# Minibinder mutants against a bacterial putative kinase inhibitor protein

Target sequence: MSWTLSSPAFSENQRIPDRHTCKGVDVSPELHWSAPPSGTVELALIMDDPDAPMGTWTHWTIYGISPDTMSLPENVDRGARVASINAAQGLTSYGTTGYGGPCPPPGLVHRYFFKLFALSEPSGLPPAASIENVWAVVKKLSIAETQLMGTFGR

Starting binder sequence: MSEEDKKELDKLLEKFEKAIKEGNPEEAFEELMEFFKERGFSDNMLKKEQRIYHKKGPEAALEYIKLYR

Predicted structure:
Amino acid sequence: MSWTLSSPAFSENQRIPDRHTCKGVDVSPELHWSAPPSGTVELALIMDDPDAPMGTWTHWTIYGISPDTMSLPENVDRGARVASINAAQGLTSYGTTGYGGPCPPPGLVHRYFFKLFALSEPSGLPPAASIENVWAVVKKLSIAETQLMGTFGR
Amino acid sequence: MSEEDKKELDKLLEKFEKAIKEGNPEEAFEELMEFFKERGFSDNMLKKEQRIYHKKGPEAALEYIKLYR
Repeated sequence: MSWTLSSPAFSENQRIPDRHTCKGVDVSPELHWSAPPSGTVELALIMDDPDAPMGTWTHWTIYGISPDTMSLPENVDRGARVASINAAQGLTSYGTTGYGGPCPPPGLVHRYFFKLFALSEPSGLPPAASIENVWAVVKKLSIAETQLMGTFGR
Repeated sequence: MSEEDKKELDKLLEKFEKAIKEGNPEEAFEELMEFFKERGFSDNMLKKEQRIYHKKGPEAALEYIKLYR
């Protein structure tokens, strides 16, 4: 069985409900995943939009997630520390921590990728880490990746 | 946006473009931000426009905001 990431809010390649976007209350979607590979000591998630007109827009970074954790609830608090799951959140392209949902300009439908990474070593990332530092660590330590893609357009 | 809102946006965009060429774009940009805020545009949209302005410059912000016309 491959490592999988899903949401009860939307299916792969389907529209992200308004609730999880700037057209609604803009809360993070509930996410579920299967057990990560053996050797995983930390999970990290990065959500981004590669179709943004001014370059890739990073909507969410959350890391320090235990490999024993198999889901994120809807509406994860936006703070740099997420006490409920003992995790941390970094900066987004919005310049703030925590989930900031799809908000594309009028025009084409954009693809939004929720990418979950299994890390073989602790990331060591502090709360409110920069997007660049989150990626540098993820690229260095990742032993597996899974993703869920949803769409949204105005 | 209503047709009236689109006309007002066009006027503000022309003002912003002129202000960019004159080297003093900040006040005209803030007028655009107030225009969107007064019409109920989300905090995410306002933050995105502001980040583009500050990270990529006023000309990039102008091109981005024109997508809302």

All structures and binding effects here are computed estimates, which only experiments could confirm.

## Lys56Gln

Lys56Gln, in the binder's third helix, was predicted to be tolerated. Lysine had rested against target Met54, whereas glutamine hydrogen-bonded to that residue's backbone. The exchange brought no clear benefit, so the starting design remained the incumbent.

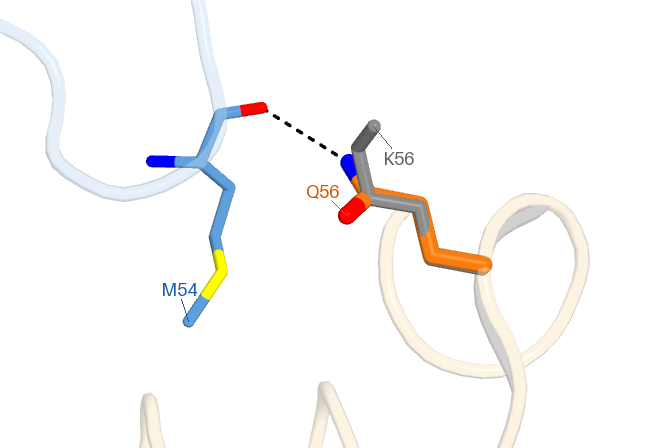
Lys56Gln beside target Met54, with the old side chain in gray, the new one in orange and the target in blue. Dashes in these pictures mark polar contacts in a single prediction; some don't hold up in repeat predictions, and the text doesn't count them.

## Lys48Arg

Lys48Arg, also in helix 3, gave a predicted gain and was carried forward. Lysine had touched target Trp57 and Tyr94 and hydrogen-bonded to the Cys103 backbone, while arginine kept only the Trp57 contact. Its flat, charged guanidinium group may suit an aromatic neighbor, but the contacts alone did not explain the gain.

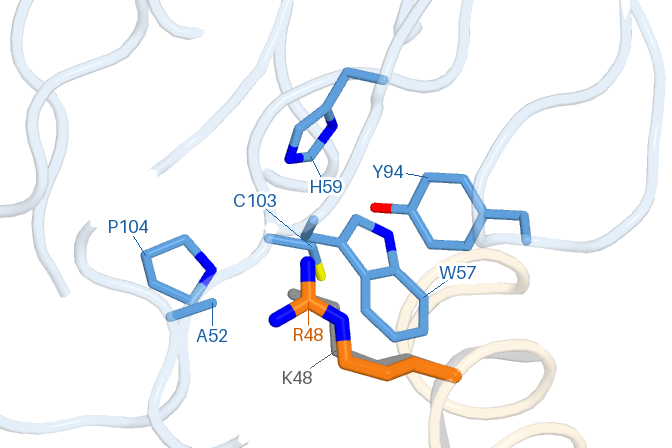
Lys48Arg with target Ala52, Trp57, His59, Tyr94, Cys103 and Pro104.

## Asn44Leu

Asn44Leu was predicted to be advantageous and joined the incumbent. This helix 3 asparagine had hydrogen-bonded to target Asp26 and the Gly101 backbone. Leucine gave up those bonds, kept the contacts with Cys22, Tyr94 and Cys103, and settled against Gly100 and Gly101, suggesting that a close nonpolar fit was worth more here.

Binder Ser42 lost target Cys22, but binder Met45 gained Cys103, and Arg48 picked up Tyr94 and a hydrogen bond to the Cys103 backbone.

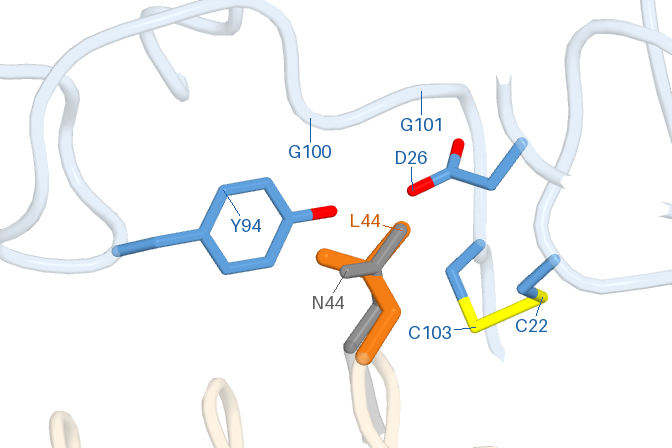
Asn44Leu among target Cys22, Asp26, Tyr94, Gly100, Gly101 and Cys103.

## Leu67Met

Leu67Met, in helix 4, produced a predicted loss and was dropped. Both side chains lay against target Pro53 and Pro105, leaving no obvious cause. Branched leucine may fit the proline rings better than flexible methionine.

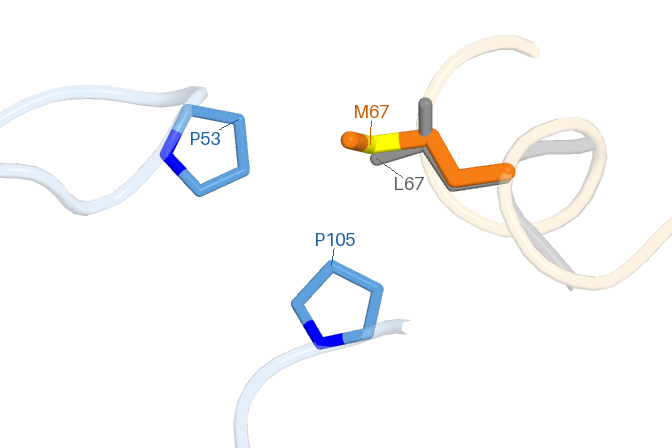
Leu67Met beside target Pro53 and Pro105.

## Arg51Lys

Arg51Lys was predicted to be severely damaging and was rejected. From helix 3, arginine had contacted target Trp57, Tyr94 and Gly95 and hydrogen-bonded to the Ser93 backbone. The mutant could not be placed reliably on the target, so its contacts were unknown. Since lysine preserves the charge, arginine's reach and broad tip probably mattered.

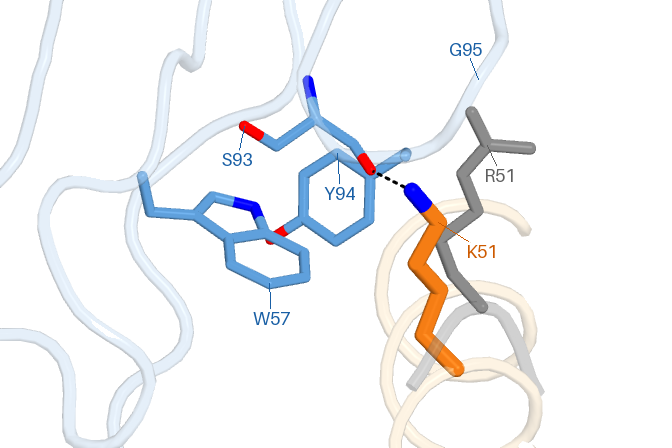
Arg51Lys with target Trp57, Ser93, Tyr94 and Gly95.

## Glu63Asp

A predicted loss followed Glu63Asp in helix 4, and glutamate stayed. Either residue only grazed target Met54, but the mutant lost the contact of binder Met45 and the hydrogen bond of Arg48, both with target Cys103. Aspartate is less favorable in helices, so the effect may have been indirect.

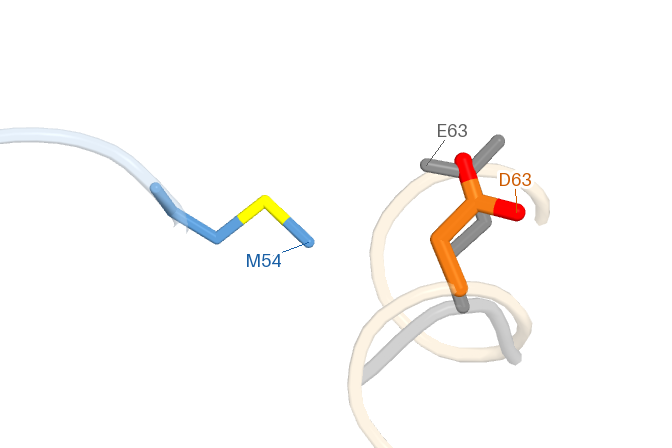
Glu63Asp near target Met54.

## Leu44Phe

Leu44Phe brought a large predicted loss and was discarded. Leucine had nestled among target Cys22, Tyr94, Gly100, Gly101 and Cys103, whereas the mutant yielded no trustworthy binding arrangement. A rigid aromatic ring may be too bulky for this site.

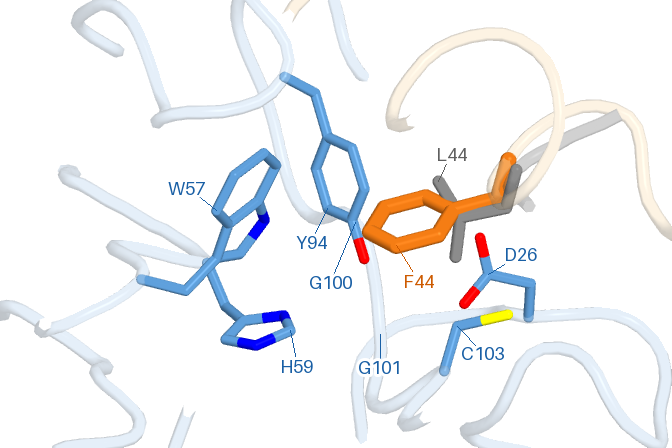
Leu44Phe, laid onto the earlier design's pose, with target Asp26, Trp57, His59, Tyr94, Gly100, Gly101 and Cys103.

## Leu44Gln

Leu44Gln was predicted to be strongly damaging, so leucine stayed. Glutamine hydrogen-bonded to target Asp26 and still touched Cys103, but lost Cys22, Tyr94 and both glycines. Binder Met45 and Lys47 also parted from target Cys103 and Tyr94, respectively. The polar bond apparently could not replace the lost packing.

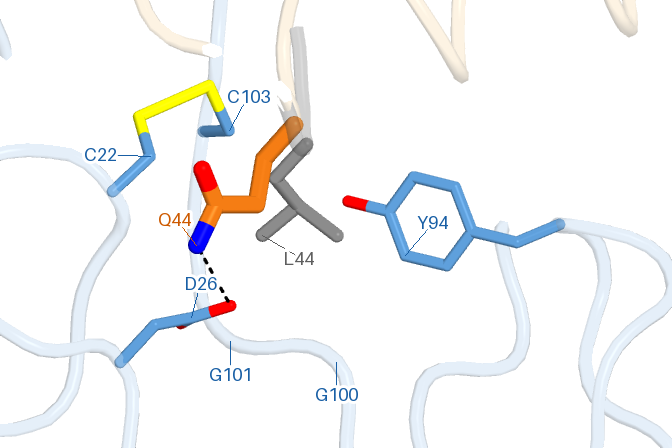
Leu44Gln among target Cys22, Asp26, Tyr94, Gly100, Gly101 and Cys103.

## Arg51Tyr

Arg51Tyr caused a large predicted loss and was rejected. Of arginine's target partners, tyrosine kept Trp57 but lost Ser93, Tyr94 and Gly95. Binder Leu44 gained target Asp26, while Met45 lost Cys103, Arg48 lost its bond to that residue, and Ile52 lost Trp57. Together with the lysine mutant, this suggested that neither a ring nor a charge alone could replace arginine.

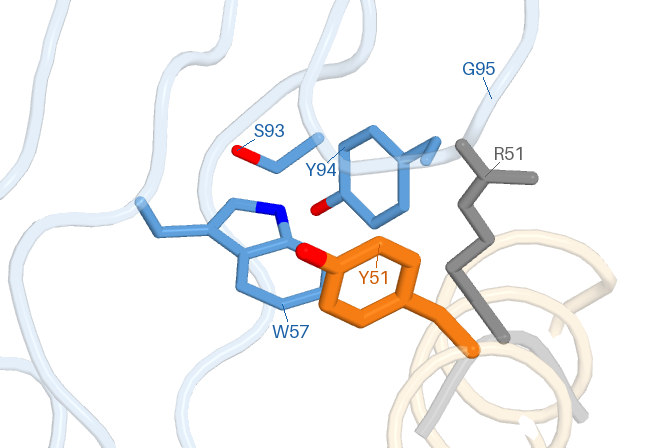
Arg51Tyr with target Trp57, Ser93, Tyr94 and Gly95.

## Leu44Lys

Leu44Lys was predicted to be highly damaging and was not kept. Lysine retained leucine's contacts except target Gly101 and formed a salt bridge with Asp26, but also put its positive charge near target Arg78. Binder Met45 lost target Cys103, Arg48 lost its backbone bond, and Arg51 lost Trp57. Repulsion and poorer packing plausibly outweighed the salt bridge.

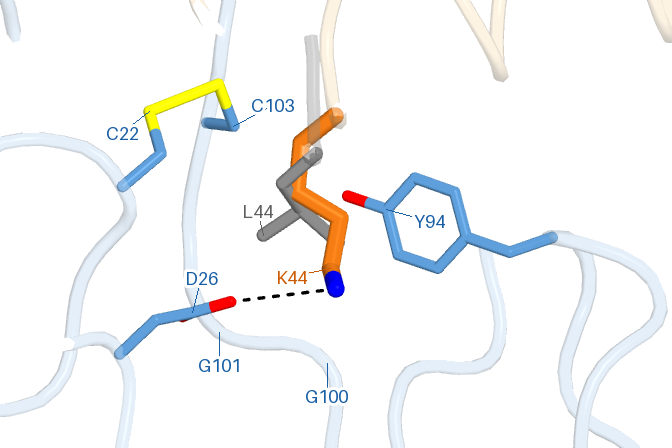
Leu44Lys among target Cys22, Asp26, Tyr94, Gly100, Gly101 and Cys103.

## Met45Asp

Met45Asp, in helix 3, gave a predicted gain and became part of the incumbent. Aspartate preserved methionine's contact with target Cys103 and added a salt bridge with target Arg154, while binder Leu44 gained Asp26. The likely benefit was a complementary charge added without sacrificing packing.

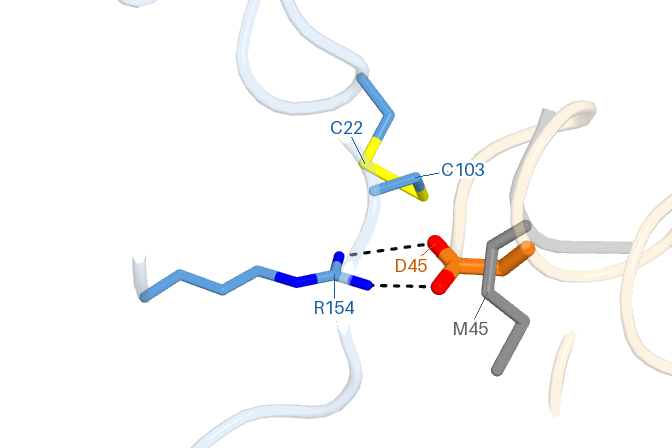
Met45Asp with target Cys22, Cys103 and Arg154.

## His54Lys

His54Lys was predicted to be neutral, leaving the incumbent unchanged. Neither side chain at this helix 3 position made lasting contact with the target. Binder Arg51 lost its bond to the target Ser93 backbone, which suggested that this bond alone did not account for arginine's value.

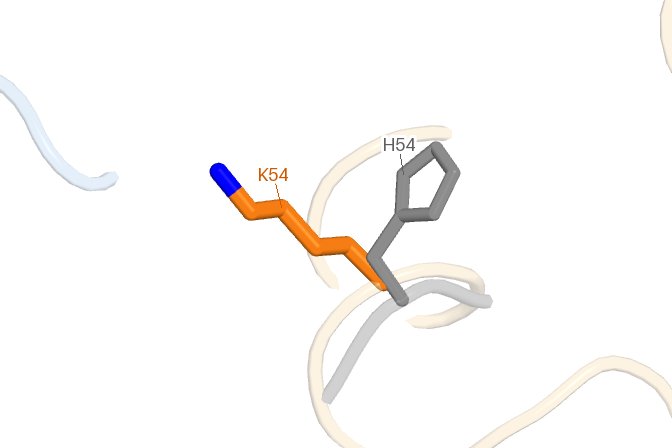
His54Lys, with no target residue close enough to be drawn.

## Leu44His

Leu44His was predicted to be damaging and was set aside. Histidine hydrogen-bonded to target Asp26 and kept Tyr94, Gly100 and Cys103, but lost Cys22 and Gly101. Binder Lys47 came away from target Tyr94, and Arg51 and Ile52 from Trp57. Again, a bond to Asp26 seemed poor compensation for leucine's fit.

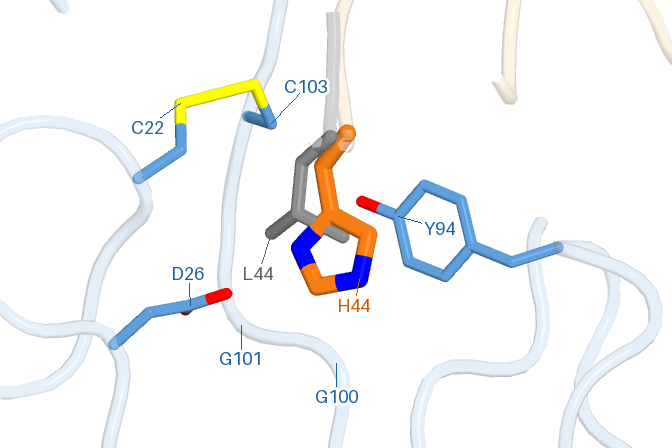
Leu44His among target Cys22, Asp26, Tyr94, Gly100, Gly101 and Cys103.

## Glu30Lys

Glu30Lys, a charge reversal in helix 2, was predicted to be tolerated but was not adopted. Neither residue engaged the target consistently. Binder Arg48 lost its hydrogen bond to the target Cys103 backbone, with no evident penalty.

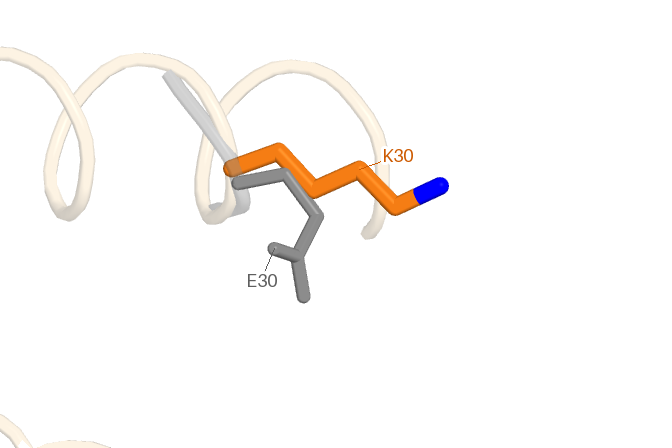
Glu30Lys, with no target residue near enough to be shown.

## Leu44Phe alongside Asp45

Leu44Phe, now made in the incumbent carrying Asp45, gave a large predicted loss and was rejected. The ring touched target Asp26, Tyr94, Gly100 and Cys103 but missed leucine's contacts with Cys22 and Gly101, and binder Ile52 lost target Trp57. Nonpolar character apparently needed the appropriate shape as well.

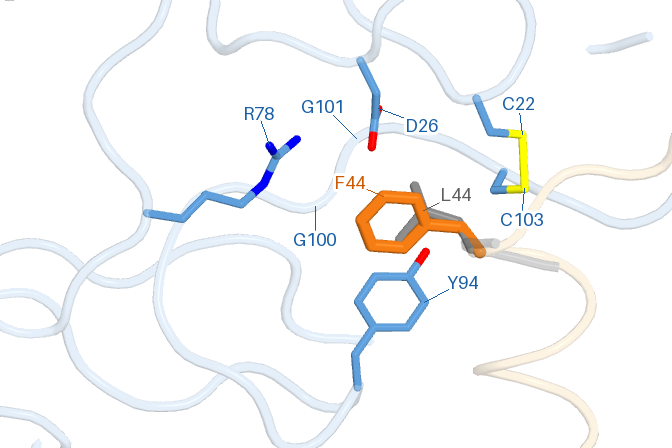
Leu44Phe with target Cys22, Asp26, Arg78, Tyr94, Gly100, Gly101 and Cys103.

## Glu63Met

Glu63Met was predicted to be damaging, and glutamate was retained. In this incumbent glutamate lay against target Met54, which methionine only brushed. Binder Lys47 gained target Thr96, while Arg51 lost its bond to Ser93. Methionine suits helices, so helix preference could not explain both losses at position 63; glutamate's length and charge may have mattered together.

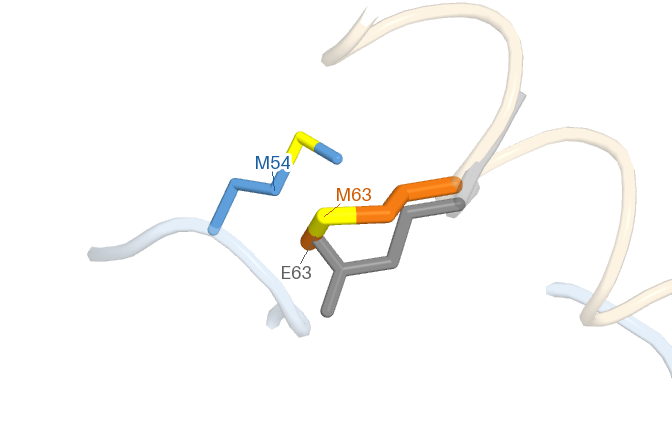
Glu63Met near target Met54.

## What this target wants from a binder

The best design carried Asn44Leu + Met45Asp + Lys48Arg. It showed a large predicted gain over the start, and its interface was modelled with confidence.

Final binder sequence: MSEEDKKELDKLLEKFEKAIKEGNPEEAFEELMEFFKERGFSDLDLKREQRIYHKKGPEAALEYIKLYR

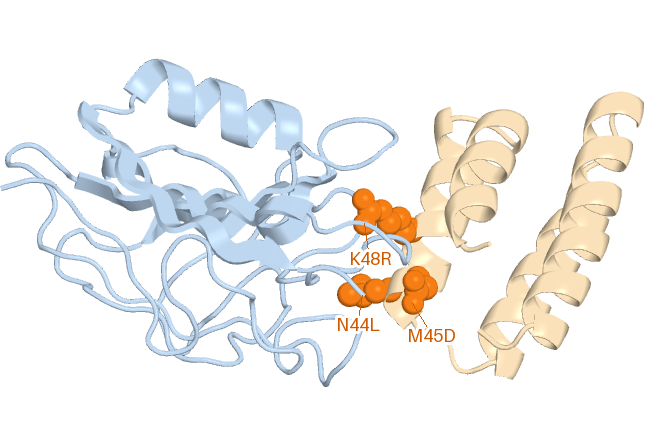
The whole final complex, with the target in pale blue, the binder in pale orange and the side chains that differ from the start as orange spheres.

The predictions favored an interface built around helix 3. Binder position 44 did best with a compact, branched, nonpolar leucine among target Cys22, Asp26, Tyr94, Gly100, Gly101 and Cys103. Position 45 favored aspartate facing target Arg154. Positions 48 and 51 both favored arginine over lysine beside target Trp57 and Tyr94.

Helix 4 covered target Pro53, Met54, Pro105 and Pro106, with leucine preferred at binder position 67 and glutamate at 63. Binder Tyr64 and Tyr68 contributed contacts there but were never varied, nor were Ser42, Lys47 and Ile52 elsewhere in the interface. Positions 30, 54 and 56 each tolerated the one change tried.

Above all, the predictions argued against replacing Arg51, putting an aromatic ring at position 44, or trading Leu44's close fit for a hydrogen bond or salt bridge to target Asp26.